# Side-chain swaps in a nanobody designed against a DUF2116 family protein

The starting design was a nanobody (VHH) modelled with its three CDR loops against a mostly helical patch of the target, a DUF2116 family Zn-ribbon domain-containing protein from Bacteroidota. Every structure and outcome described here was computed, and none was measured.

Target sequence: MILKTNDMIHEDCMQCGARLLGRSDKKFCDDGCRNSYHNKRNSNASRVARPVHRNLRLNYTVLSEMIDSGHDQAVLEELTLYGFTEEYHTSSYVNDEGNLVKNVYDVQYRIVKKGRIQFRRISGKRKD

Starting nanobody sequence: EVQLVESGGGLVQAGGSLRLSCVASGISIRYSTLAWYRQPPGNERDWVATIGLFGTKYADSVKGRFTVSRDNAKNTLYLQMNSLEPEDTATYYCWDSLDRIWGQGTLVTVSS

Predicted structure:
Amino acid sequence: MILKTNDMIHEDCMQCGARLLGRSDKKFCDDGCRNSYHNKRNSNASRVARPVHRNLRLNYTVLSEMIDSGHDQAVLEELTLYGFTEEYHTSSYVNDEGNLVKNVYDVQYRIVKKGRIQFRRISGKRKD
Amino acid sequence: EVQLVESGGGLVQAGGSLRLSCVASGISIRYSTLAWYRQPPGNERDWVATIGLFGTKYADSVKGRFTVSRDNAKNTLYLQMNSLEPEDTATYYCWDSLDRIWGQGTLVTVSS
Repeated sequence: MILKTNDMIHEDCMQCGARLLGRSDKKFCDDGCRNSYHNKRNSNASRVARPVHRNLRLNYTVLSEMIDSGHDQAVLEELTLYGFTEEYHTSSYVNDEGNLVKNVYDVQYRIVKKGRIQFRRISGKRKD
Repeated sequence: EVQLVESGGGLVQAGGSLRLSCVASGISIRYSTLAWYRQPPGNERDWVATIGLFGTKYADSVKGRFTVSRDNAKNTLYLQMNSLEPEDTATYYCWDSLDRIWGQGTLVTVSS
């Protein structure tokens, strides 16, 4: 008589509802169901919030890739070709020189003379 | 309404070539970082290739054989797969990291 194991835990696929086989921590039948579930959650973001989040991610990605490539400044118009839109930021302040400084998460930027943008990652504790 | 749809999968003999397409609708891929992933039967999803703002990256297992590309005017991501091996058998998925959307997958079977 072969006894059933804990792998008979009654979890259903979070996407399609089918009974899951295998490990007790399994949540989806396959990557297809996982993909569908993930996409549904993203598409359920509010109509107002989704474009804002998208533009913040875009700005962060553009500046982060520039920084990771060893750059600390660029011509602003060149960044707009990559989709950068300076109005989307998470915080801002005016520095001691009277300049508006903006942050997108952990990346800081400001517009300087001749249509240039300067940027850097805000310091954190990093070992590398 | 927003979706990515892969196509171009099928049965191909080892050594053959295949081109996958991933067409976006309801969103633009123009500024996105896009990727291909694959899930071999019974295995975890593996990263294959990424195309971003400053270039492309490939998993070691596909370097020199696969080429990722994009046509923003057609809102389409491509994966050209050459010198296919049985180990390339998998369901291939596209991913748009900017919009955080997955495709539904296309099956590629490479026979020996």

Residues are numbered sequentially along each chain, not by an antibody scheme. In the binder's CDR1, the Ser28 backbone hydrogen-bonded to target Arg54, and Tyr31 lay against target Leu58, Tyr82 and Gly83. In CDR2, Leu53 and Phe54 both met target Tyr82, and Phe54 also reached target Glu65 and Met66. In CDR3, Leu98 rested on target Arg54, Arg57 and Leu58, with a backbone hydrogen bond to Arg57. Binder Asp99 formed a salt bridge with target Arg54, and binder Arg100 lay along target Arg57.

All swaps were in the binder. Each variant was built from the running best, initially the starting design, and compared with it.

1. T33A reduced predicted binding. Binder Thr33 had grazed target Thr61 and Glu65, whereas alanine kept no steady contact. A branched side chain may fill space at this edge that a lone methyl group leaves empty. The swap was dropped.

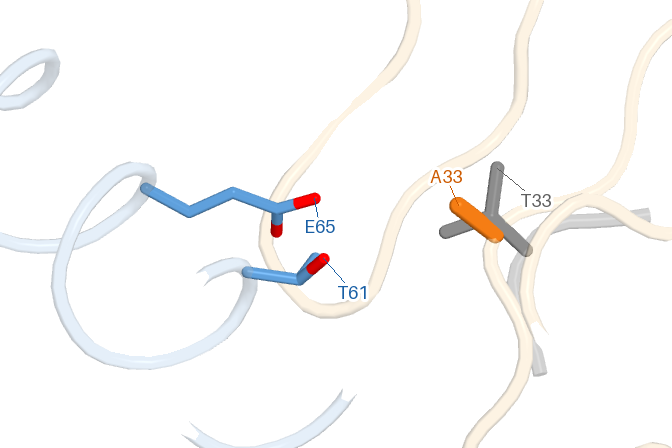
T33A beside target Thr61 and Glu65, with the old side chain in gray, the new one in orange and target residues in blue. In every panel, a dashed line is a polar contact in that particular model; the text goes by what most predictions agree on, which may be fewer bonds.

2. The Y31F+S97L variant was expected to be a weaker binder and was not kept. It could not be placed reliably on the target, so its contacts were unknown. Binder Tyr31 lost its hydroxyl beside target Tyr82 and Gly83, while Ser97, which had brushed target Arg57, became hydrophobic. Either could have been responsible.

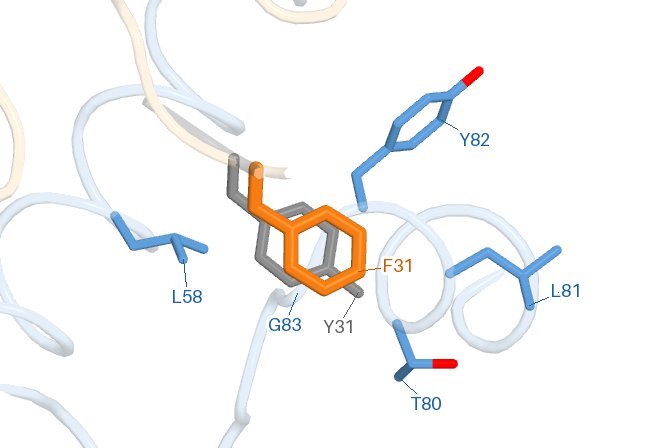
Y31F with target Leu58, Tyr82 and Gly83.

3. With Y31V+L98P+D99A, predicted binding was greatly reduced, and no dependable pose emerged. The swaps removed the ring that met target Tyr82, constrained the backbone that bonded to target Arg57 and deleted the charge paired with target Arg54. Their costs could not be separated, and all were discarded.

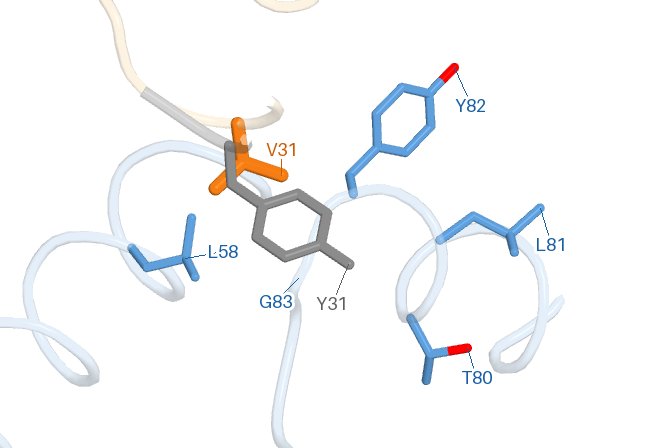
Y31V laid onto the earlier design's pose, with target Leu58, Tyr82 and Gly83.

4. F54L+D99S was expected to be a much weaker binder, and its position on the target was uncertain. Leucine offered less surface than binder Phe54 had presented to target Met66 and Tyr82, and serine could not form a salt bridge with target Arg54. Neither was retained.

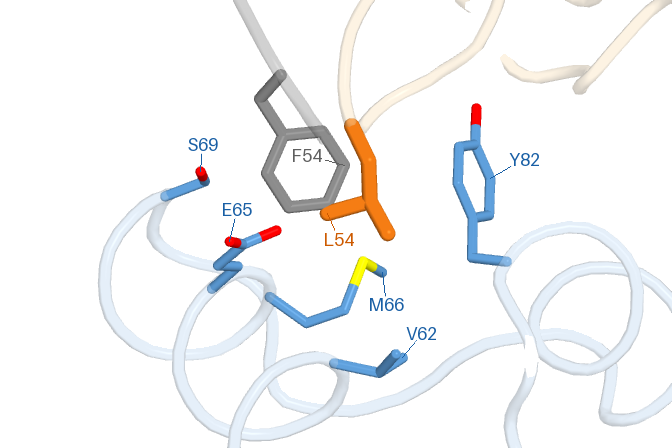
F54L with target Glu65, Met66 and Tyr82.

5. S28V+F54Y+D99N sharply reduced predicted binding, again leaving the pose unresolved. Asparagine resembles binder Asp99 in shape but lacks its charge, and tyrosine added a hydroxyl to the ring beside target Met66. Binder Ser28 had bonded through its backbone, so the effect of valine was harder to judge. The starting design stood.

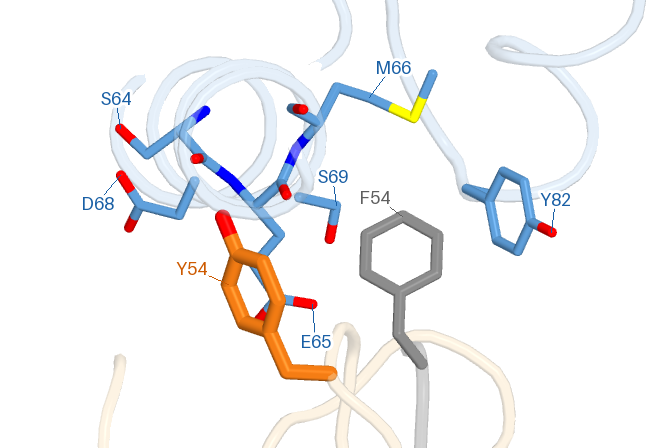
F54Y laid onto the earlier design's pose, with target Glu65, Met66 and Tyr82.

6. For Y31Q+F54R+S97Y, the prediction was a much weaker binder, with no trustworthy placement. Both aromatic rings that had flanked target Tyr82 became flexible polar chains, which probably covered it poorly. The part played by binder Tyr97 was unknown, and the variant was set aside.

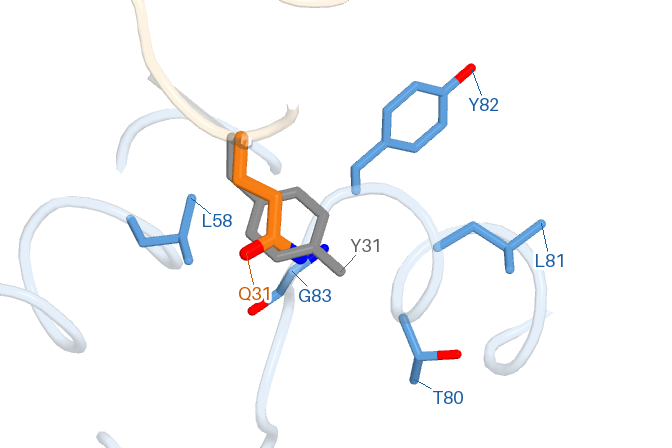
Y31Q laid onto the earlier design's pose, with target Leu58, Tyr82 and Gly83.

7. Predicted binding was greatly reduced by L53F+L98E, and the complex could not be modelled with confidence. Glutamate might seem suited to the target's arginines, but binder Leu98 had also covered target Leu58, a poor neighbour for a charge. The larger ring at binder position 53 could not be judged separately, and neither swap went forward.

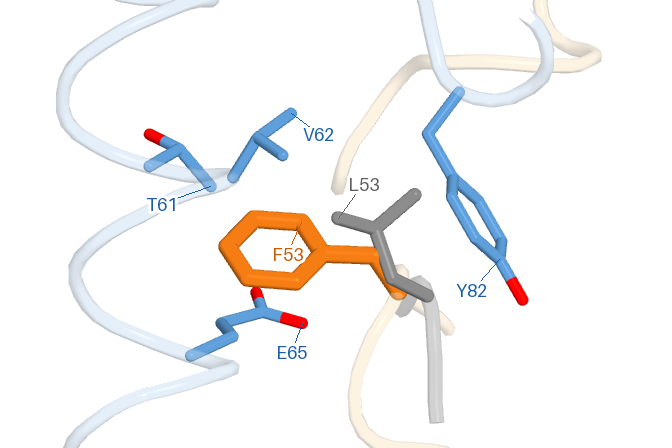
L53F laid onto the earlier design's pose, with target Thr61, Val62, Glu65 and Tyr82.

8. D99Q alone gave what was expected to be a much weaker binder, without a reliable pose. Glutamine is longer than aspartate and neutral, so it could not reproduce the salt bridge to target Arg54. This isolated swap suggested that the interface depended heavily on a short acid here. Binder Asp99 stayed.

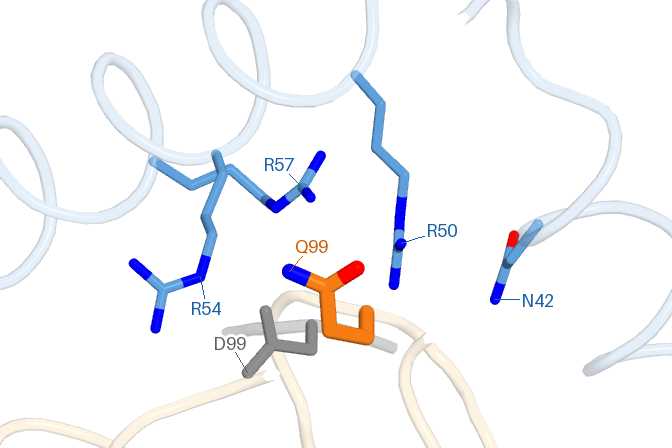
D99Q laid onto the earlier design's pose, with target Arg50, Arg54 and Arg57.

9. Y31H+T33V improved predicted binding and became the running best. Binder His31 gave up the tyrosine's contact with target Leu58, but stayed against Tyr82 and Gly83 and added a hydrogen bond to the Tyr82 backbone. A small polar ring may suit this stretch of target. Binder Val33 kept a branched shape and a light touch on target Thr61. The gain could not be assigned to either swap.

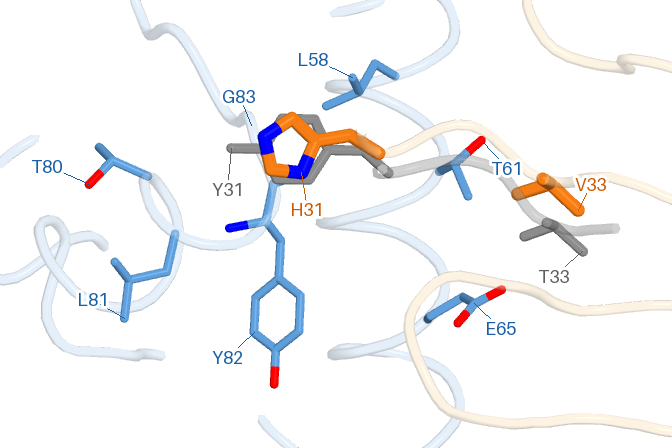
Y31H and T33V with target Leu58, Thr61, Glu65, Tyr82 and Gly83.

10. After L98F, predicted binding was reduced. Phenylalanine preserved the leucine's contacts with target Arg57 and Leu58, including the backbone hydrogen bond, and also reached target Thr61. However, binder His31 lost its bond to the target Tyr82 backbone, suggesting that the extra bulk shifted the binder. Leu98 was retained.

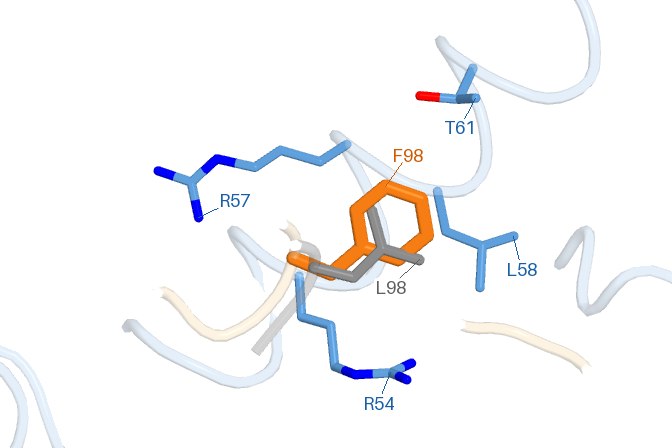
L98F with target Arg54, Arg57, Leu58 and Thr61, the old binder laid onto the new pose.

11. I29D+S97Y+R100Y yielded an expected weaker binder and was dropped. Binder Tyr100 still lay along target Arg57, without the like-charge pairing of Arg100, and CDR2 gained backbone hydrogen bonds to target Glu65. Binder Asp29 made no steady contact, Tyr97 only skimmed target Arg57, and Ser28 lost its bond to target Arg54. These mixed changes did not clearly explain the result.

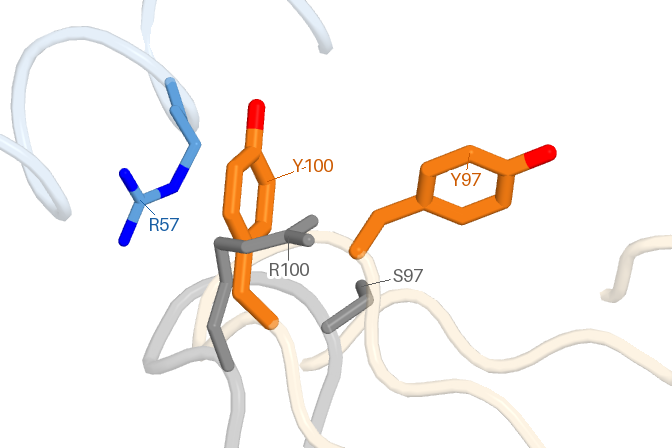
R100Y and S97Y with target Arg57.

12. R30D+F54Y+D99Y greatly reduced predicted binding and left no credible pose. The salt bridge to target Arg54 was again removed, and binder Phe54 again gained a hydroxyl. Binder Arg30, whose backbone had bonded to target Arg54, also had its charge reversed. None of these swaps was kept.

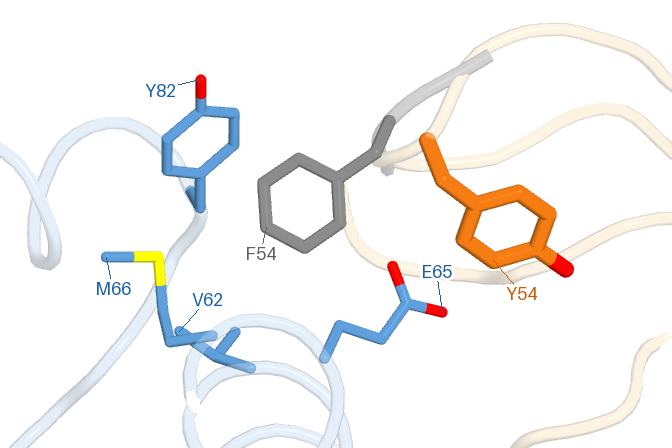
F54Y laid onto the earlier design's pose, with target Val62, Glu65, Met66 and Tyr82.

13. Predicted binding was improved with L53F+S97D+R100F, which became the running best. Binder Leu53 had by then been resting on target Thr61 and Val62; phenylalanine extended this to Leu58, Glu65 and Tyr82. The backbones of binder Phe53 and Phe54 both hydrogen-bonded to target Glu65. Binder Phe100 lay along target Arg57 without repelling it, while Asp97 made no steady contact. Binder His31 traded its bond to target Tyr82 for a backbone bond to target Arg54, which Ser28 released. Broader packing and charge relief were both plausible causes, and the result suggested that L98E had been the main liability in variant 7.

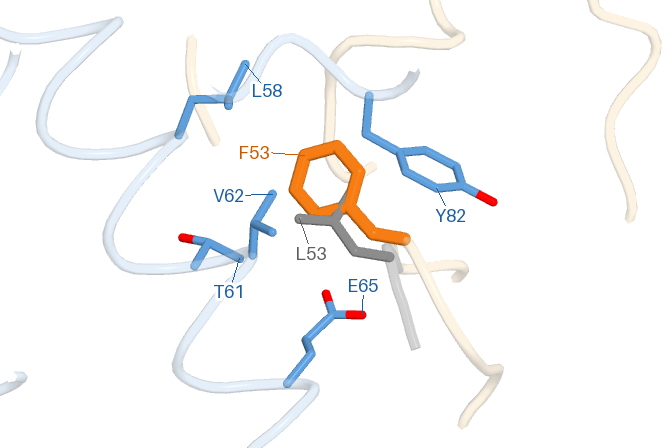
L53F with target Leu58, Thr61, Val62, Glu65 and Tyr82, the old binder laid onto the new pose.

14. F54G+L98I+I101L was expected to be a much weaker binder, and its placement was unreliable. Glycine removed the whole ring that had covered target Val62, Met66 and Tyr82, while isoleucine moved the branch point beside target Leu58. Binder Ile101 had made no steady contact. Losing the ring was the likeliest cause, though it was not isolated, and the variant was discarded.

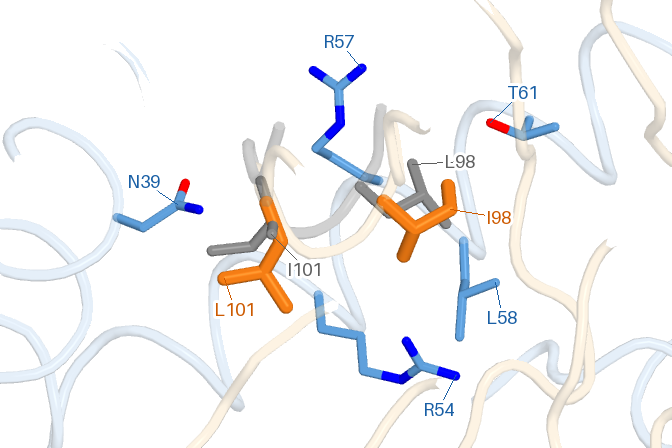
L98I and I101L with target Arg54, Arg57, Leu58 and Thr61.

15. The single swap G52K improved predicted binding and was carried into the running best. Binder Gly52 had scarcely reached target Glu65, whereas lysine lay against it, and binder Phe54 gained contact with target Leu79. A long positive side chain plausibly complemented the glutamate, although no salt bridge was modelled.

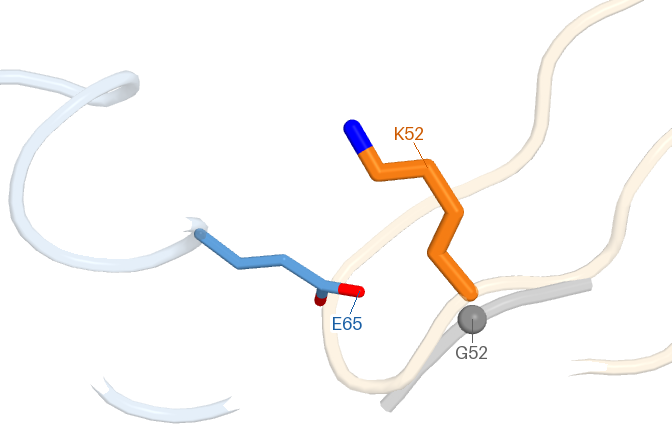
G52K with target Glu65.

16. With F54R+F100Q, an expected weaker binder resulted, and neither swap was kept. Arginine at binder position 54 held on to target Tyr82 but lost Val62, Met66 and Leu79, and both CDR2 backbone bonds to target Glu65 disappeared. Binder Gln100 stayed on target Arg57 and added a backbone bond to target Asn42, while CDR1 rearranged and gained hydrogen bonds overall. These polar gains apparently did not repay the lost hydrophobic cover.

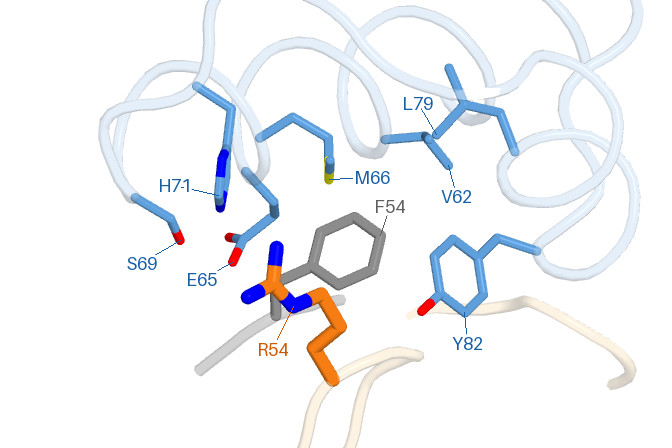
F54R with target Val62, Glu65, Met66, Leu79 and Tyr82.

17. I27V+R30K+L98V strongly reduced predicted binding and was dropped. Binder Arg30 had lain across target Leu81 and Tyr82, but lysine only brushed Tyr82. Binder Val98 kept the backbone bond to target Arg57 and the contact with Leu58, while shifting its packing from Arg57 to Arg54. Binder Val27 remained peripheral. Binder Phe53 and Phe54 lost target Leu58 and Leu79, respectively, so the shorter side chains may have loosened the whole fit.

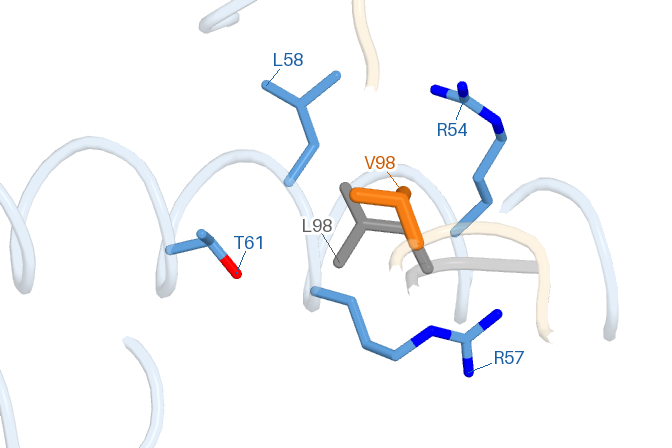
L98V with target Arg54, Arg57, Leu58 and Thr61.

18. F53Y+D96N+F100W was expected to be a far weaker binder and was not adopted. Binder Tyr53 kept most of the phenylalanine's contacts but lost target Leu58, and binder Phe54 lost target Leu79. Binder Asn96 gave up a faint contact with target Arg54, while Trp100 still met target Arg57. A hydroxyl may fit poorly on this hydrophobic surface, but such modest changes did not fully explain so large a drop.

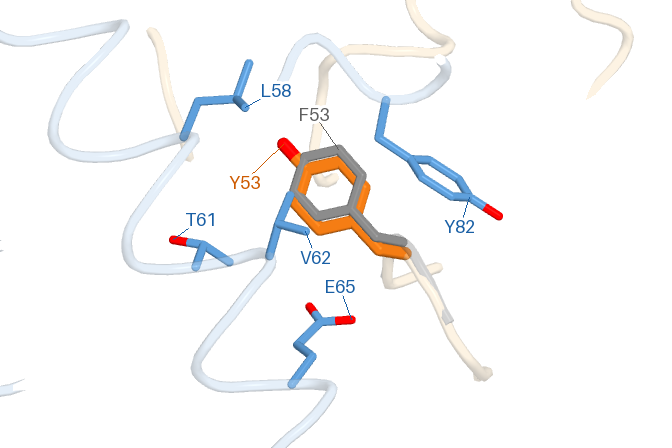
F53Y with target Leu58, Thr61, Val62, Glu65 and Tyr82.

19. Under D99F+F100N, predicted binding was greatly reduced. Binder Phe99 lay against target Arg50 and Arg54, with a backbone bond to Arg50, but the original salt bridge was gone. Binder Asn100 lost steady contact, and Phe54 left target Leu79. Binder Asp96 and Asp97 formed new salt bridges with target Arg54 and Arg57, respectively, which evidently did not compensate. The running best was unchanged.

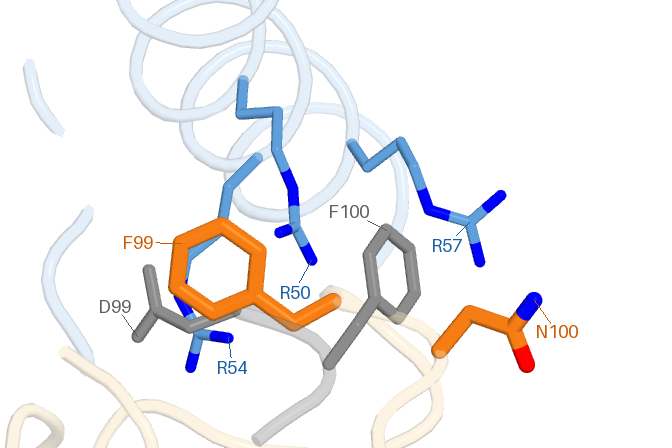
D99F and F100N with target Arg50, Arg54 and Arg57.

The best design overall was variant 15, carrying Y31H+T33V+G52K+L53F+S97D+R100F. Its predicted binding was greatly improved over the starting design, although the modelled interface was only moderately confident.

Final nanobody sequence: EVQLVESGGGLVQAGGSLRLSCVASGISIRHSVLAWYRQPPGNERDWVATIKFFGTKYADSVKGRFTVSRDNAKNTLYLQMNSLEPEDTATYYCWDDLDFIWGQGTLVTVSS

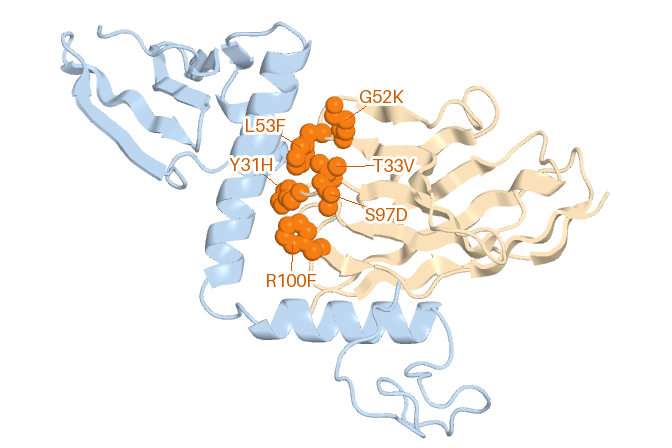
The whole final complex, with the target in pale blue, the binder in pale orange and side chains that differ from the start as orange spheres.

The predictions favored a binder that covered the target's hydrophobic patch and engaged the charged residues around it. Phenylalanines at binder positions 53 and 54 together covered target Leu58, Thr61, Val62, Met66, Leu79 and Tyr82. Their backbones bonded to target Glu65, beside which a lysine at binder position 52 was preferred to glycine. In CDR1, Arg30 and the small polar ring of His31 met the target's Leu81 to Gly83 stretch, His31 and Ser32 hydrogen-bonded to target Arg54, and a branched side chain suited position 33. In CDR3, the favored arrangement was Leu98 against target Arg57 and Leu58, Asp99 paired with target Arg54, and an uncharged ring at position 100 along target Arg57.

The predictions argued most clearly against removing the acid at binder position 99. They also disfavored variants that shrank Phe54, made either CDR2 ring more polar, or changed the size, shape or charge of Leu98, although most of those swaps were tested only alongside others. Extra hydrogen bonds or salt bridges elsewhere did not rescue predicted binding once these central contacts were lost.